Nanobody design against a beta-hydroxyacyl-ACP dehydratase

A surface made mostly of beta strands, with acidic and basic side chains close together, poses an awkward chemical problem. A binder has to replace the water around polar groups, and a charge that suits one neighbour may repel the next. This run addressed such a site on a beta-hydroxyacyl-ACP dehydratase from Actinomycetes. All structures and binding outcomes were predicted by computation, and none was measured.

Target sequence, possibly one domain of the protein: MTTTTTTTTSYDTPALLNLLPHRPPILMIDRLEVAEDGSSATGYKSIGIDEPCFQETEATGSKAYPHALIVESLGQAAAALWLHREAGSPEAAGTLYFAKAEGVTFLRDVFPGDELVHEIRFDRSIRGTAFMSGRTLLNGEQVTVVESIIAAAR

Starting nanobody: QVQLQESGGGLVQAGGSLRLSCTASGRSLSLYYMGWFRQAPGKEREFVATVTGKLGNTDYADSVKGRFTISRDNAKNTVYLQMNSLKPEDTAVYYCAAASFGRIYSASDVDYWGQGTQVTVSS

A model of the two together, with the target as the first chain:
Amino acid sequence: MTTTTTTTTSYDTPALLNLLPHRPPILMIDRLEVAEDGSSATGYKSIGIDEPCFQETEATGSKAYPHALIVESLGQAAAALWLHREAGSPEAAGTLYFAKAEGVTFLRDVFPGDELVHEIRFDRSIRGTAFMSGRTLLNGEQVTVVESIIAAAR
Amino acid sequence: QVQLQESGGGLVQAGGSLRLSCTASGRSLSLYYMGWFRQAPGKEREFVATVTGKLGNTDYADSVKGRFTISRDNAKNTVYLQMNSLKPEDTAVYYCAAASFGRIYSASDVDYWGQGTQVTVSS
Repeated sequence: MTTTTTTTTSYDTPALLNLLPHRPPILMIDRLEVAEDGSSATGYKSIGIDEPCFQETEATGSKAYPHALIVESLGQAAAALWLHREAGSPEAAGTLYFAKAEGVTFLRDVFPGDELVHEIRFDRSIRGTAFMSGRTLLNGEQVTVVESIIAAAR
Repeated sequence: QVQLQESGGGLVQAGGSLRLSCTASGRSLSLYYMGWFRQAPGKEREFVATVTGKLGNTDYADSVKGRFTISRDNAKNTVYLQMNSLKPEDTAVYYCAAASFGRIYSASDVDYWGQGTQVTVSS
């Protein structure tokens, strides 16, 4: 058996709090793994029944996690990859970051108890604007696709 | 699983045109990133063109820009490569490519390949 080891950079929750400006309950990723060359990242989000979006009085257990929050969670993983790539740059400190998602398709609902896996790839950077691609998996199957994620440094 | 079948290859004179088609079965291509690669004898497969799924954004290898156009018809589950102003250097086996995630620029980005169709450009 031939094994190839690829070193990743892991961000646990404390590390993400130092990297991203988001805070609970607005921080919507639990951890992030970044590929050695910074070309991709995997973000993880466990959906809890106690999250604010589930505080209505409607039927328990049948309420899907809002689509907009899936995209927000995925977008935070993309922002984290962008900030990771900018680490060590003199211009990175204090910079506002903006993420925009285009070409979004929702394939199936997800629910409390599910673990979302966000896959992000860096495509290119043009004049300080980063273009990335993303998708969200549940149990290895695509549940959301985002063709274009745009992050801009200011 | 996605199965890709190319067609439209053949022999053409330099300066001529040819249109390749790639039809998928098994799944709809509408969310797939699609592309074309080519392989001349004794060379590695090289990127030719790519198109995204929903947004339809395209990109091309420098050697074919302005001469080749990639397009897709999701209703027919088909991707096309229009090749104009063909040169003998375009002679290769052309492969349709699909990826479920990420833009296609290299062979390592590809999840599914077609079987290939020969294009031969004579002088």

Residues were numbered sequentially along each chain, without an antibody numbering scheme. Target residues are labelled as such, and all others belong to the nanobody. At the start, the binding loop CDR1 touched target T105, L107 and E147, CDR2 lay against target E102 to V104 and E147, and CDR3 reached target E119 to R124 and S133 to R135. A script chose the mutations for each trial and applied them to the template, the best design up to that point.

1. K54->P/L55->E/Y105->V made predicted binding much weaker. In the template, the CDR2 residues K54 and L55 both made backbone hydrogen bonds to target E147, while Y105 only grazed target R124. The variant could not be placed reliably, so any explanation was an inference from the old contacts. Proline has no backbone NH to donate, and glutamate at 55 would have brought negative charge beside target E102 and E147. The starting design remained the template.

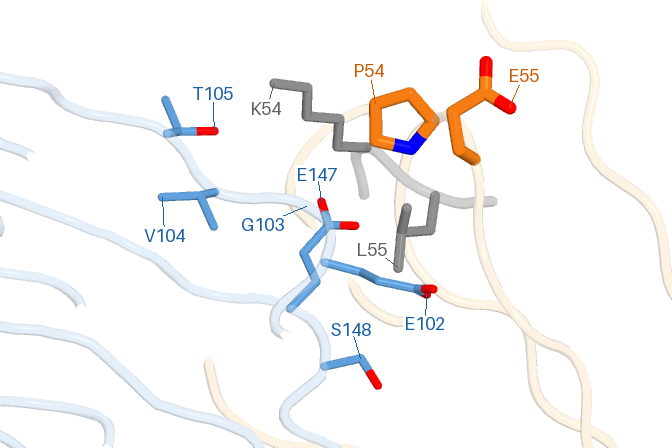
L55->E and K54->P near target E102, G103, V104 and E147, with old side chains in gray, new ones in orange and target residues in blue. Only one of the repeated predictions is pictured each time, with dashes for its possible hydrogen bonds; the text counts only contacts that most of the models share.

2. S100->D/F101->L/R103->W was predicted to strengthen binding. In CDR3, D100 rested against target R135, to which serine had hydrogen-bonded, and L101 kept most of the phenylalanine's contacts. R103 had formed a salt bridge with target D123 but sat near the like charge of target R124. W103 still lay against target D123 and made a backbone hydrogen bond to it. Elsewhere, Y33 gained hydrogen bonds to target S133 and the backbone of target E147. Less positive charge near the target's arginines may have helped, although no mutation was tested alone. All three were carried forward.

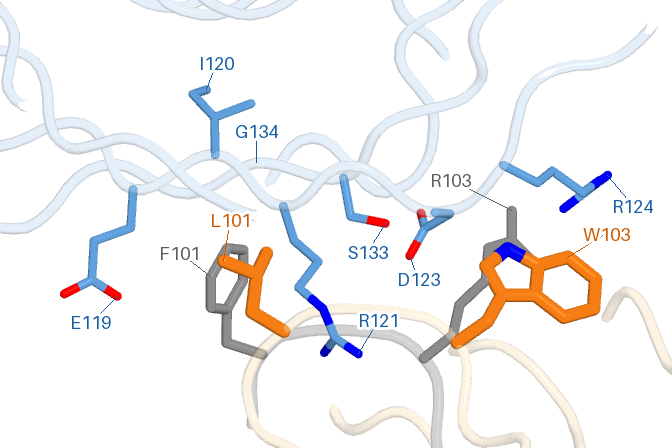
F101->L and R103->W beside target E119, R121, D123, R124 and S133.

3. Y33->N/K54->T gave a much poorer predicted binder. No dependable bound arrangement emerged. Asparagine was probably too short to reproduce the hydrogen bonds of Y33, and beta-branched threonine may have disturbed CDR2 where K54 had met target G103, V104 and E147. The two effects could not be separated, and neither mutation was kept.

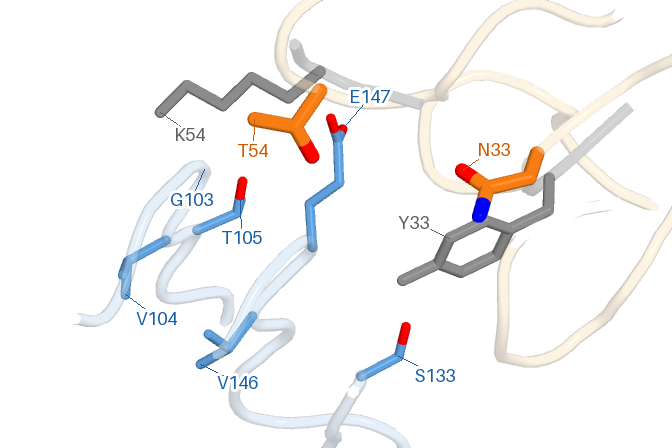
K54->T and Y33->N with target G103, V104, S133 and E147.

4. With Y33->K/D100->L/L101->V, the modelled interaction got much weaker. The variant's position on the target was uncertain. It lacked the ring that had rested on target E147 and the acidic group beside target R135. Valine also offered less reach than leucine toward the patch around target R121, S133 and G134. Any of these could have contributed, and the template stayed as it was.

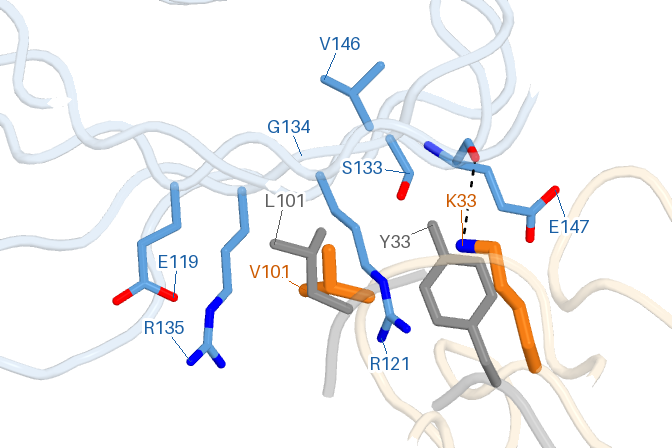
L101->V and Y33->K with target E119, R121, S133, G134 and E147.

5. T52->Y/K54->H was predicted to weaken binding greatly. The small hydroxyl side chain of T52 had hydrogen-bonded to target E147, alongside the backbone bonds from G53, K54 and L55. Rings at 52 and 54 may have crowded this arrangement, but no trustworthy complex was available to confirm it. The pair was discarded.

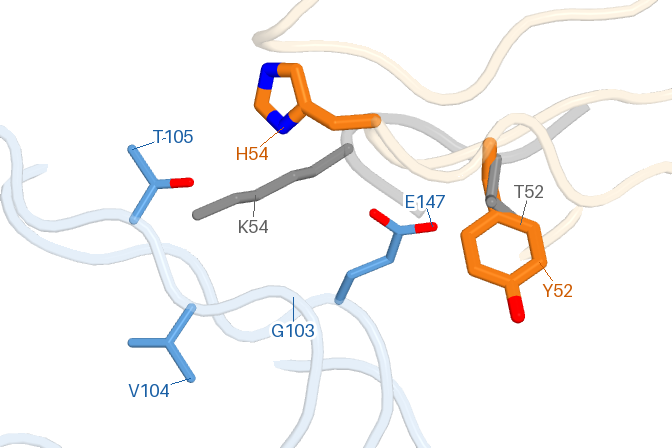
K54->H and T52->Y, with the variant laid onto the template's pose, near target G103, V104, T105 and E147.

6. L31->T/D100->P produced a better predicted binder. In CDR1, L31 had touched target T105 and L107, whereas T31 touched target T105 and V145 and hydrogen-bonded to target Q142. Nearby, R27 gained a salt bridge with target E141. P100 lay against target R135 as aspartate had, which suggested that a negative charge was not required there. Proline may also have stiffened CDR3, though its share of the gain was unknown. This variant became the template.

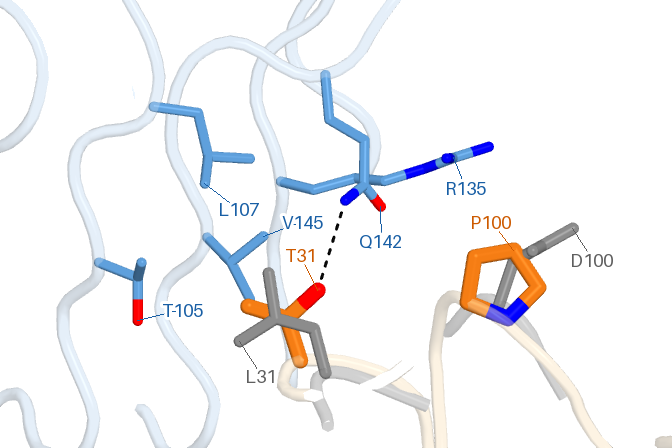
L31->T and D100->P among target T105, L107, R135, Q142 and V145.

7. After Y33->V/L101->F/Y105->R, predicted binding was stronger. The restored F101 covered target E119, R121, S133 and G134, as leucine had, and also reached target R135. A flat ring can lie well over a glycine and the aliphatic stems of long charged side chains. R105 formed a salt bridge with target D123, despite the nearby target R124, where tyrosine had made no lasting contact. G102 gained a backbone hydrogen bond to target S133, and W103 spread onto target R121 and F122. These gains apparently outweighed the losses: V33 kept none of the tyrosine's contacts, T31 lost its bond to target Q142, and T52 lost its packing against target E147 while keeping the hydrogen bond. All three mutations entered the template.

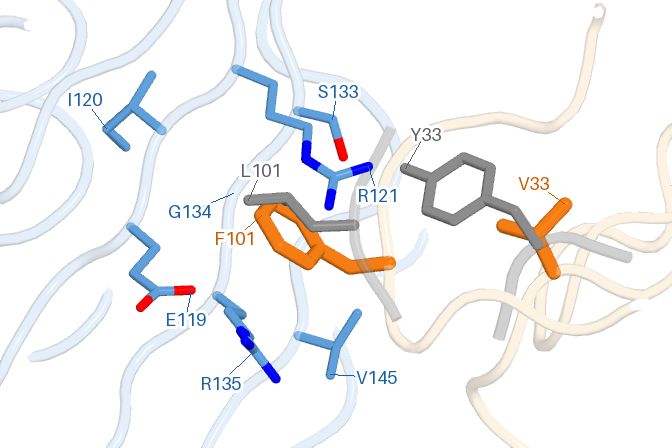
L101->F and Y33->V with target E119, R121, S133, G134 and R135.

8. P100->R/F101->W/D109->Y was predicted to weaken binding. W101 covered the same residues as phenylalanine, and Y109 leaned on target R121, which aspartate had only brushed. R100 touched target Q142 but placed a positive charge near target R135, a plausible penalty. The R27 salt bridge, the G102 hydrogen bond and the contact of T31 with target V145 also disappeared. The template was retained.

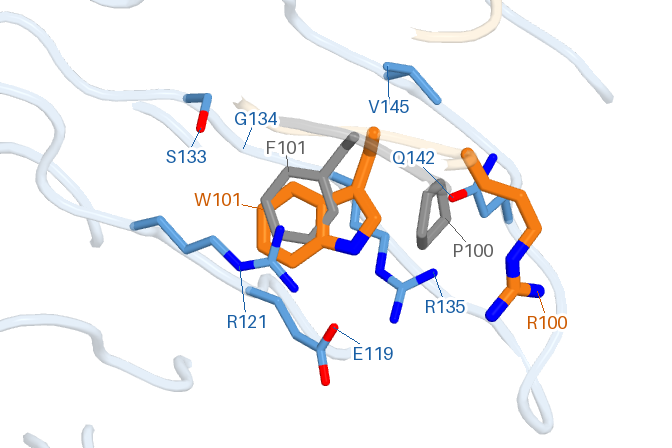
F101->W and P100->R near target R121, S133, G134, R135 and Q142.

9. The modelled interaction got much weaker with L55->H/D111->G. L55 had nestled against target E102, G103 and E147, but histidine only skimmed target E147 and S148. Both the backbone bond from position 55 and the T52 hydrogen bond to target E147 were lost. Position 111 made no lasting contact before or after, so the loss of leucine was the likelier cause, although glycine could have loosened CDR3 indirectly. Neither mutation was adopted.

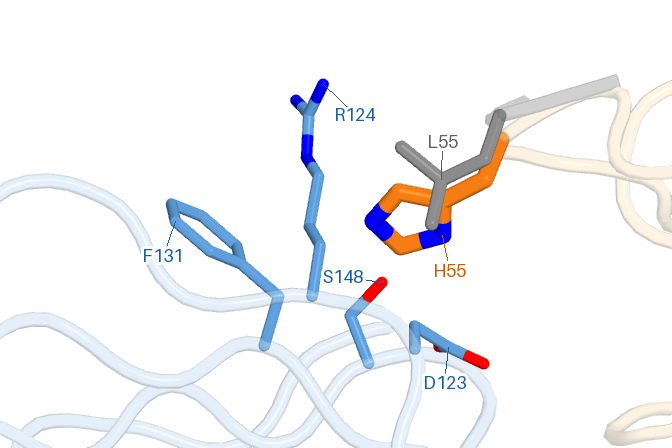
L55->H, with the old binder laid onto the new pose, and target D123, R124, F131 and S148.

10. L55->T/P100->E/F101->D yielded a far poorer predicted binder. Its binding geometry was unresolved. Threonine shortened the hydrophobic side chain that had rested on target E102 and G103, and aspartate replaced the ring at 101 with a negative charge near target E119. Any attraction between E100 and target R135 seemed insufficient to compensate. The template was unchanged.

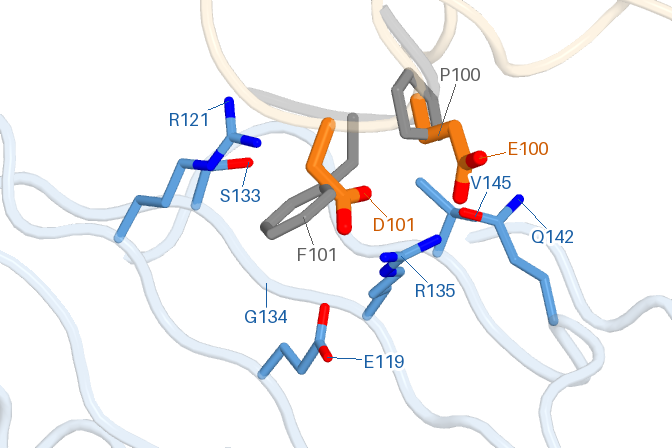
F101->D and P100->E, with the variant superimposed on the template's pose, beside target E119, R121, G134 and R135.

11. Y32->L/K54->S/G102->S left predicted binding much weaker. Y32 had made only a glancing contact with target Q142, whereas K54 had hydrogen-bonded to target V104 and E147, and G102 to target S133. Serine may have been too short to replace the packing of K54 on target G103, or may have altered the backbone shape at 102. Without a reliable model of the complex, the cause remained open. The variant was dropped.

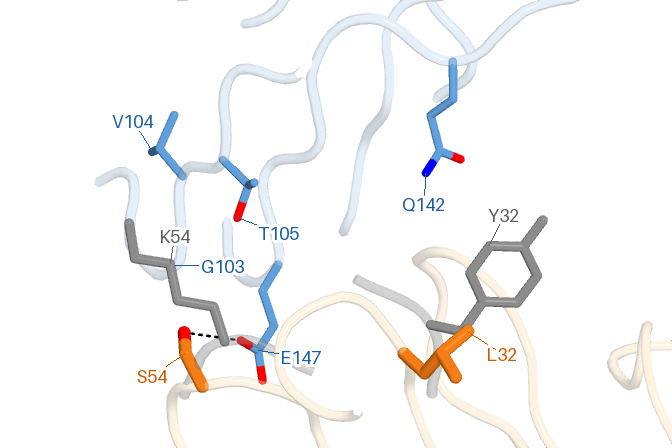
K54->S and Y32->L with target G103, V104, Q142 and E147.

12. G53->R/R105->T/D109->R was predicted to weaken binding sharply. R53 hydrogen-bonded to target T105 and touched target E147, but lacked the backbone bond that glycine had made to the latter. T105 lost the salt bridge with target D123, while R109 took it over and also bonded to the backbone of target F122. In CDR1, R27 lost its salt bridge and T31 its contacts with target T105 and V145. The bulk at 53 may have displaced that loop, at a cost the new polar contacts did not repay. The template stood.

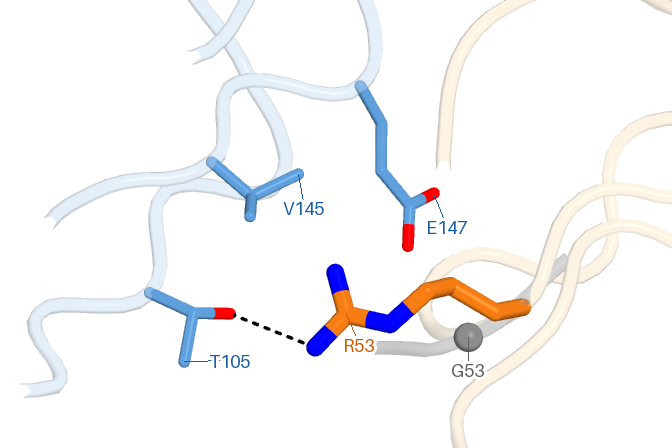
G53->R beside target T105, V145 and E147.

13. With G53->R/L55->R/W103->G, predicted binding was far weaker. No credible placement was found, even though arginines might seem to suit target E102 and E147. The template had engaged that acidic patch through CDR2 hydrogen bonds and close packing, which long charged side chains could have disrupted. Glycine at 103 also removed the ring that had covered target R121, F122, D123 and S133. None of the mutations was kept.

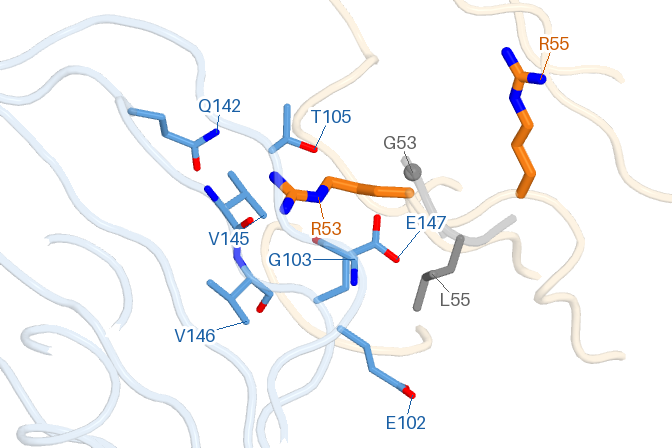
L55->R and G53->R, with the variant laid onto the template's pose, near target E102, G103, T105 and E147.

14. T31->Q/L55->F/G102->R made the modelled interaction much weaker. Each mutation enlarged a residue already in contact: T31 with target T105 and V145, L55 with target E102, G103 and E147, and G102 with target S133. Crowding was a reasonable inference, but the variant's position was too uncertain to locate a clash. The template was carried on unaltered.

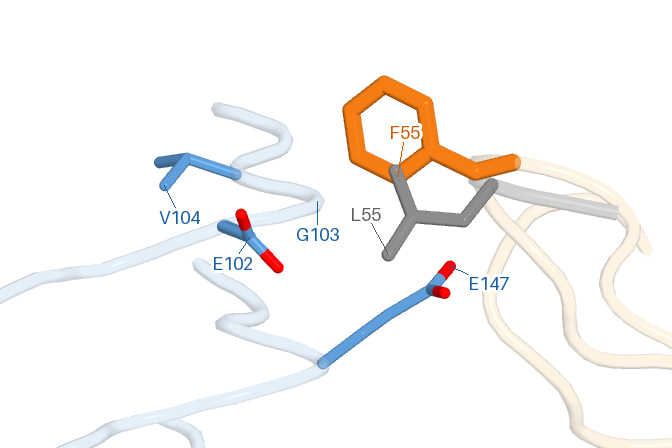
L55->F with target E102, G103, V104 and E147.

15. The T31->L/V33->P/W103->P variant was a much poorer predicted binder. L31 returned to target T105 and L107, and the R27 salt bridge vanished, mirroring trial 6. Position 33 remained out of steady contact. P103 touched only target D123, and the neighbouring G102 lost its bond to target S133. The smaller CDR3 footprint probably mattered, though either proline could also have distorted its loop. These mutations were set aside.

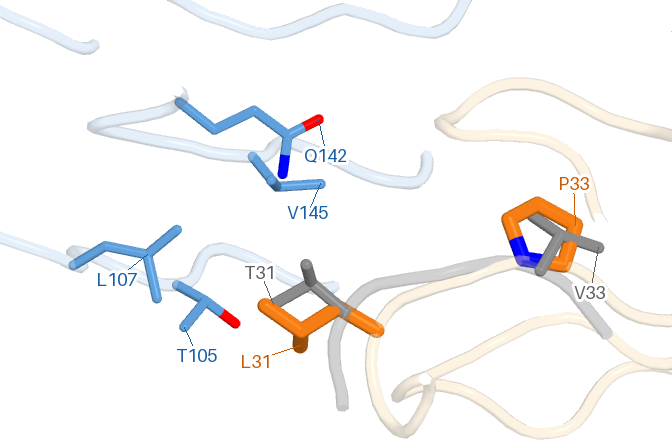
T31->L and V33->P near target T105, L107, Q142 and V145.

16. G102->D/R105->Y/D109->Y was predicted to weaken binding severely. The variant had no well-defined position on the target. Tyrosine at 105 could not keep the salt bridge with target D123, while D109 had scarcely touched target R121. Earlier templates had tolerated Y105, and trial 8 had accommodated Y109, so suspicion fell mainly on adding a side chain at 102, next to target S133. That effect was never isolated, and the template was retained.

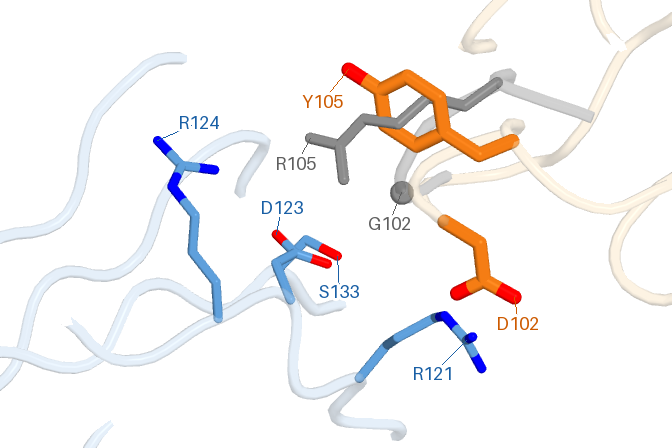
G102->D and R105->Y with target R121, D123, R124 and S133.

The best design was the one from trial 7, a far better predicted binder than the starting nanobody, with a confidently modelled interface. It carried L31->T/Y33->V/S100->P/R103->W/Y105->R, with F101 changed and then restored.

Final nanobody: QVQLQESGGGLVQAGGSLRLSCTASGRSLSTYVMGWFRQAPGKEREFVATVTGKLGNTDYADSVKGRFTISRDNAKNTVYLQMNSLKPEDTAVYYCAAAPFGWIRSASDVDYWGQGTQVTVSS

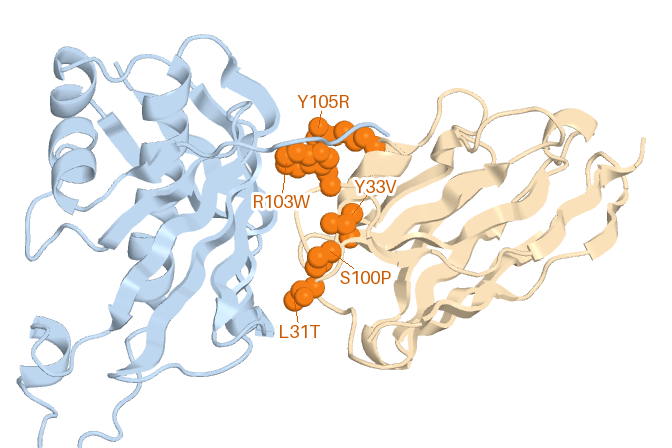
The whole final complex, with the target in pale blue, the nanobody in pale orange and side chains that differ from the start as orange spheres.

The predictions favored a binder that gripped this target with both CDR2 and CDR3. In CDR2, they favored a small hydroxyl side chain at 52, glycine at 53, lysine at 54 and leucine at 55, which together held target E147 largely through backbone hydrogen bonds. In CDR3, they favored compact proline at 100 against target R135, phenylalanine at 101 over target G134 and its neighbours, glycine at 102 beside target S133, and tryptophan at 103 across target R121 to D123. Support came from a small polar residue at 31 and from arginines at 27 and 105, paired with target E141 and D123 respectively. Position 33 did not need to contact the target.

The predictions disfavored variants that altered positions 52 to 55, added a side chain at 102, placed a positive charge at 100 or an acid at 101, or shrank the residue at 103. Every trial combined mutations, so these preferences remained inferences about individual positions. Overall, backbone hydrogen bonds and broad aromatic packing were better guides to predicted binding than simply matching the target's charges.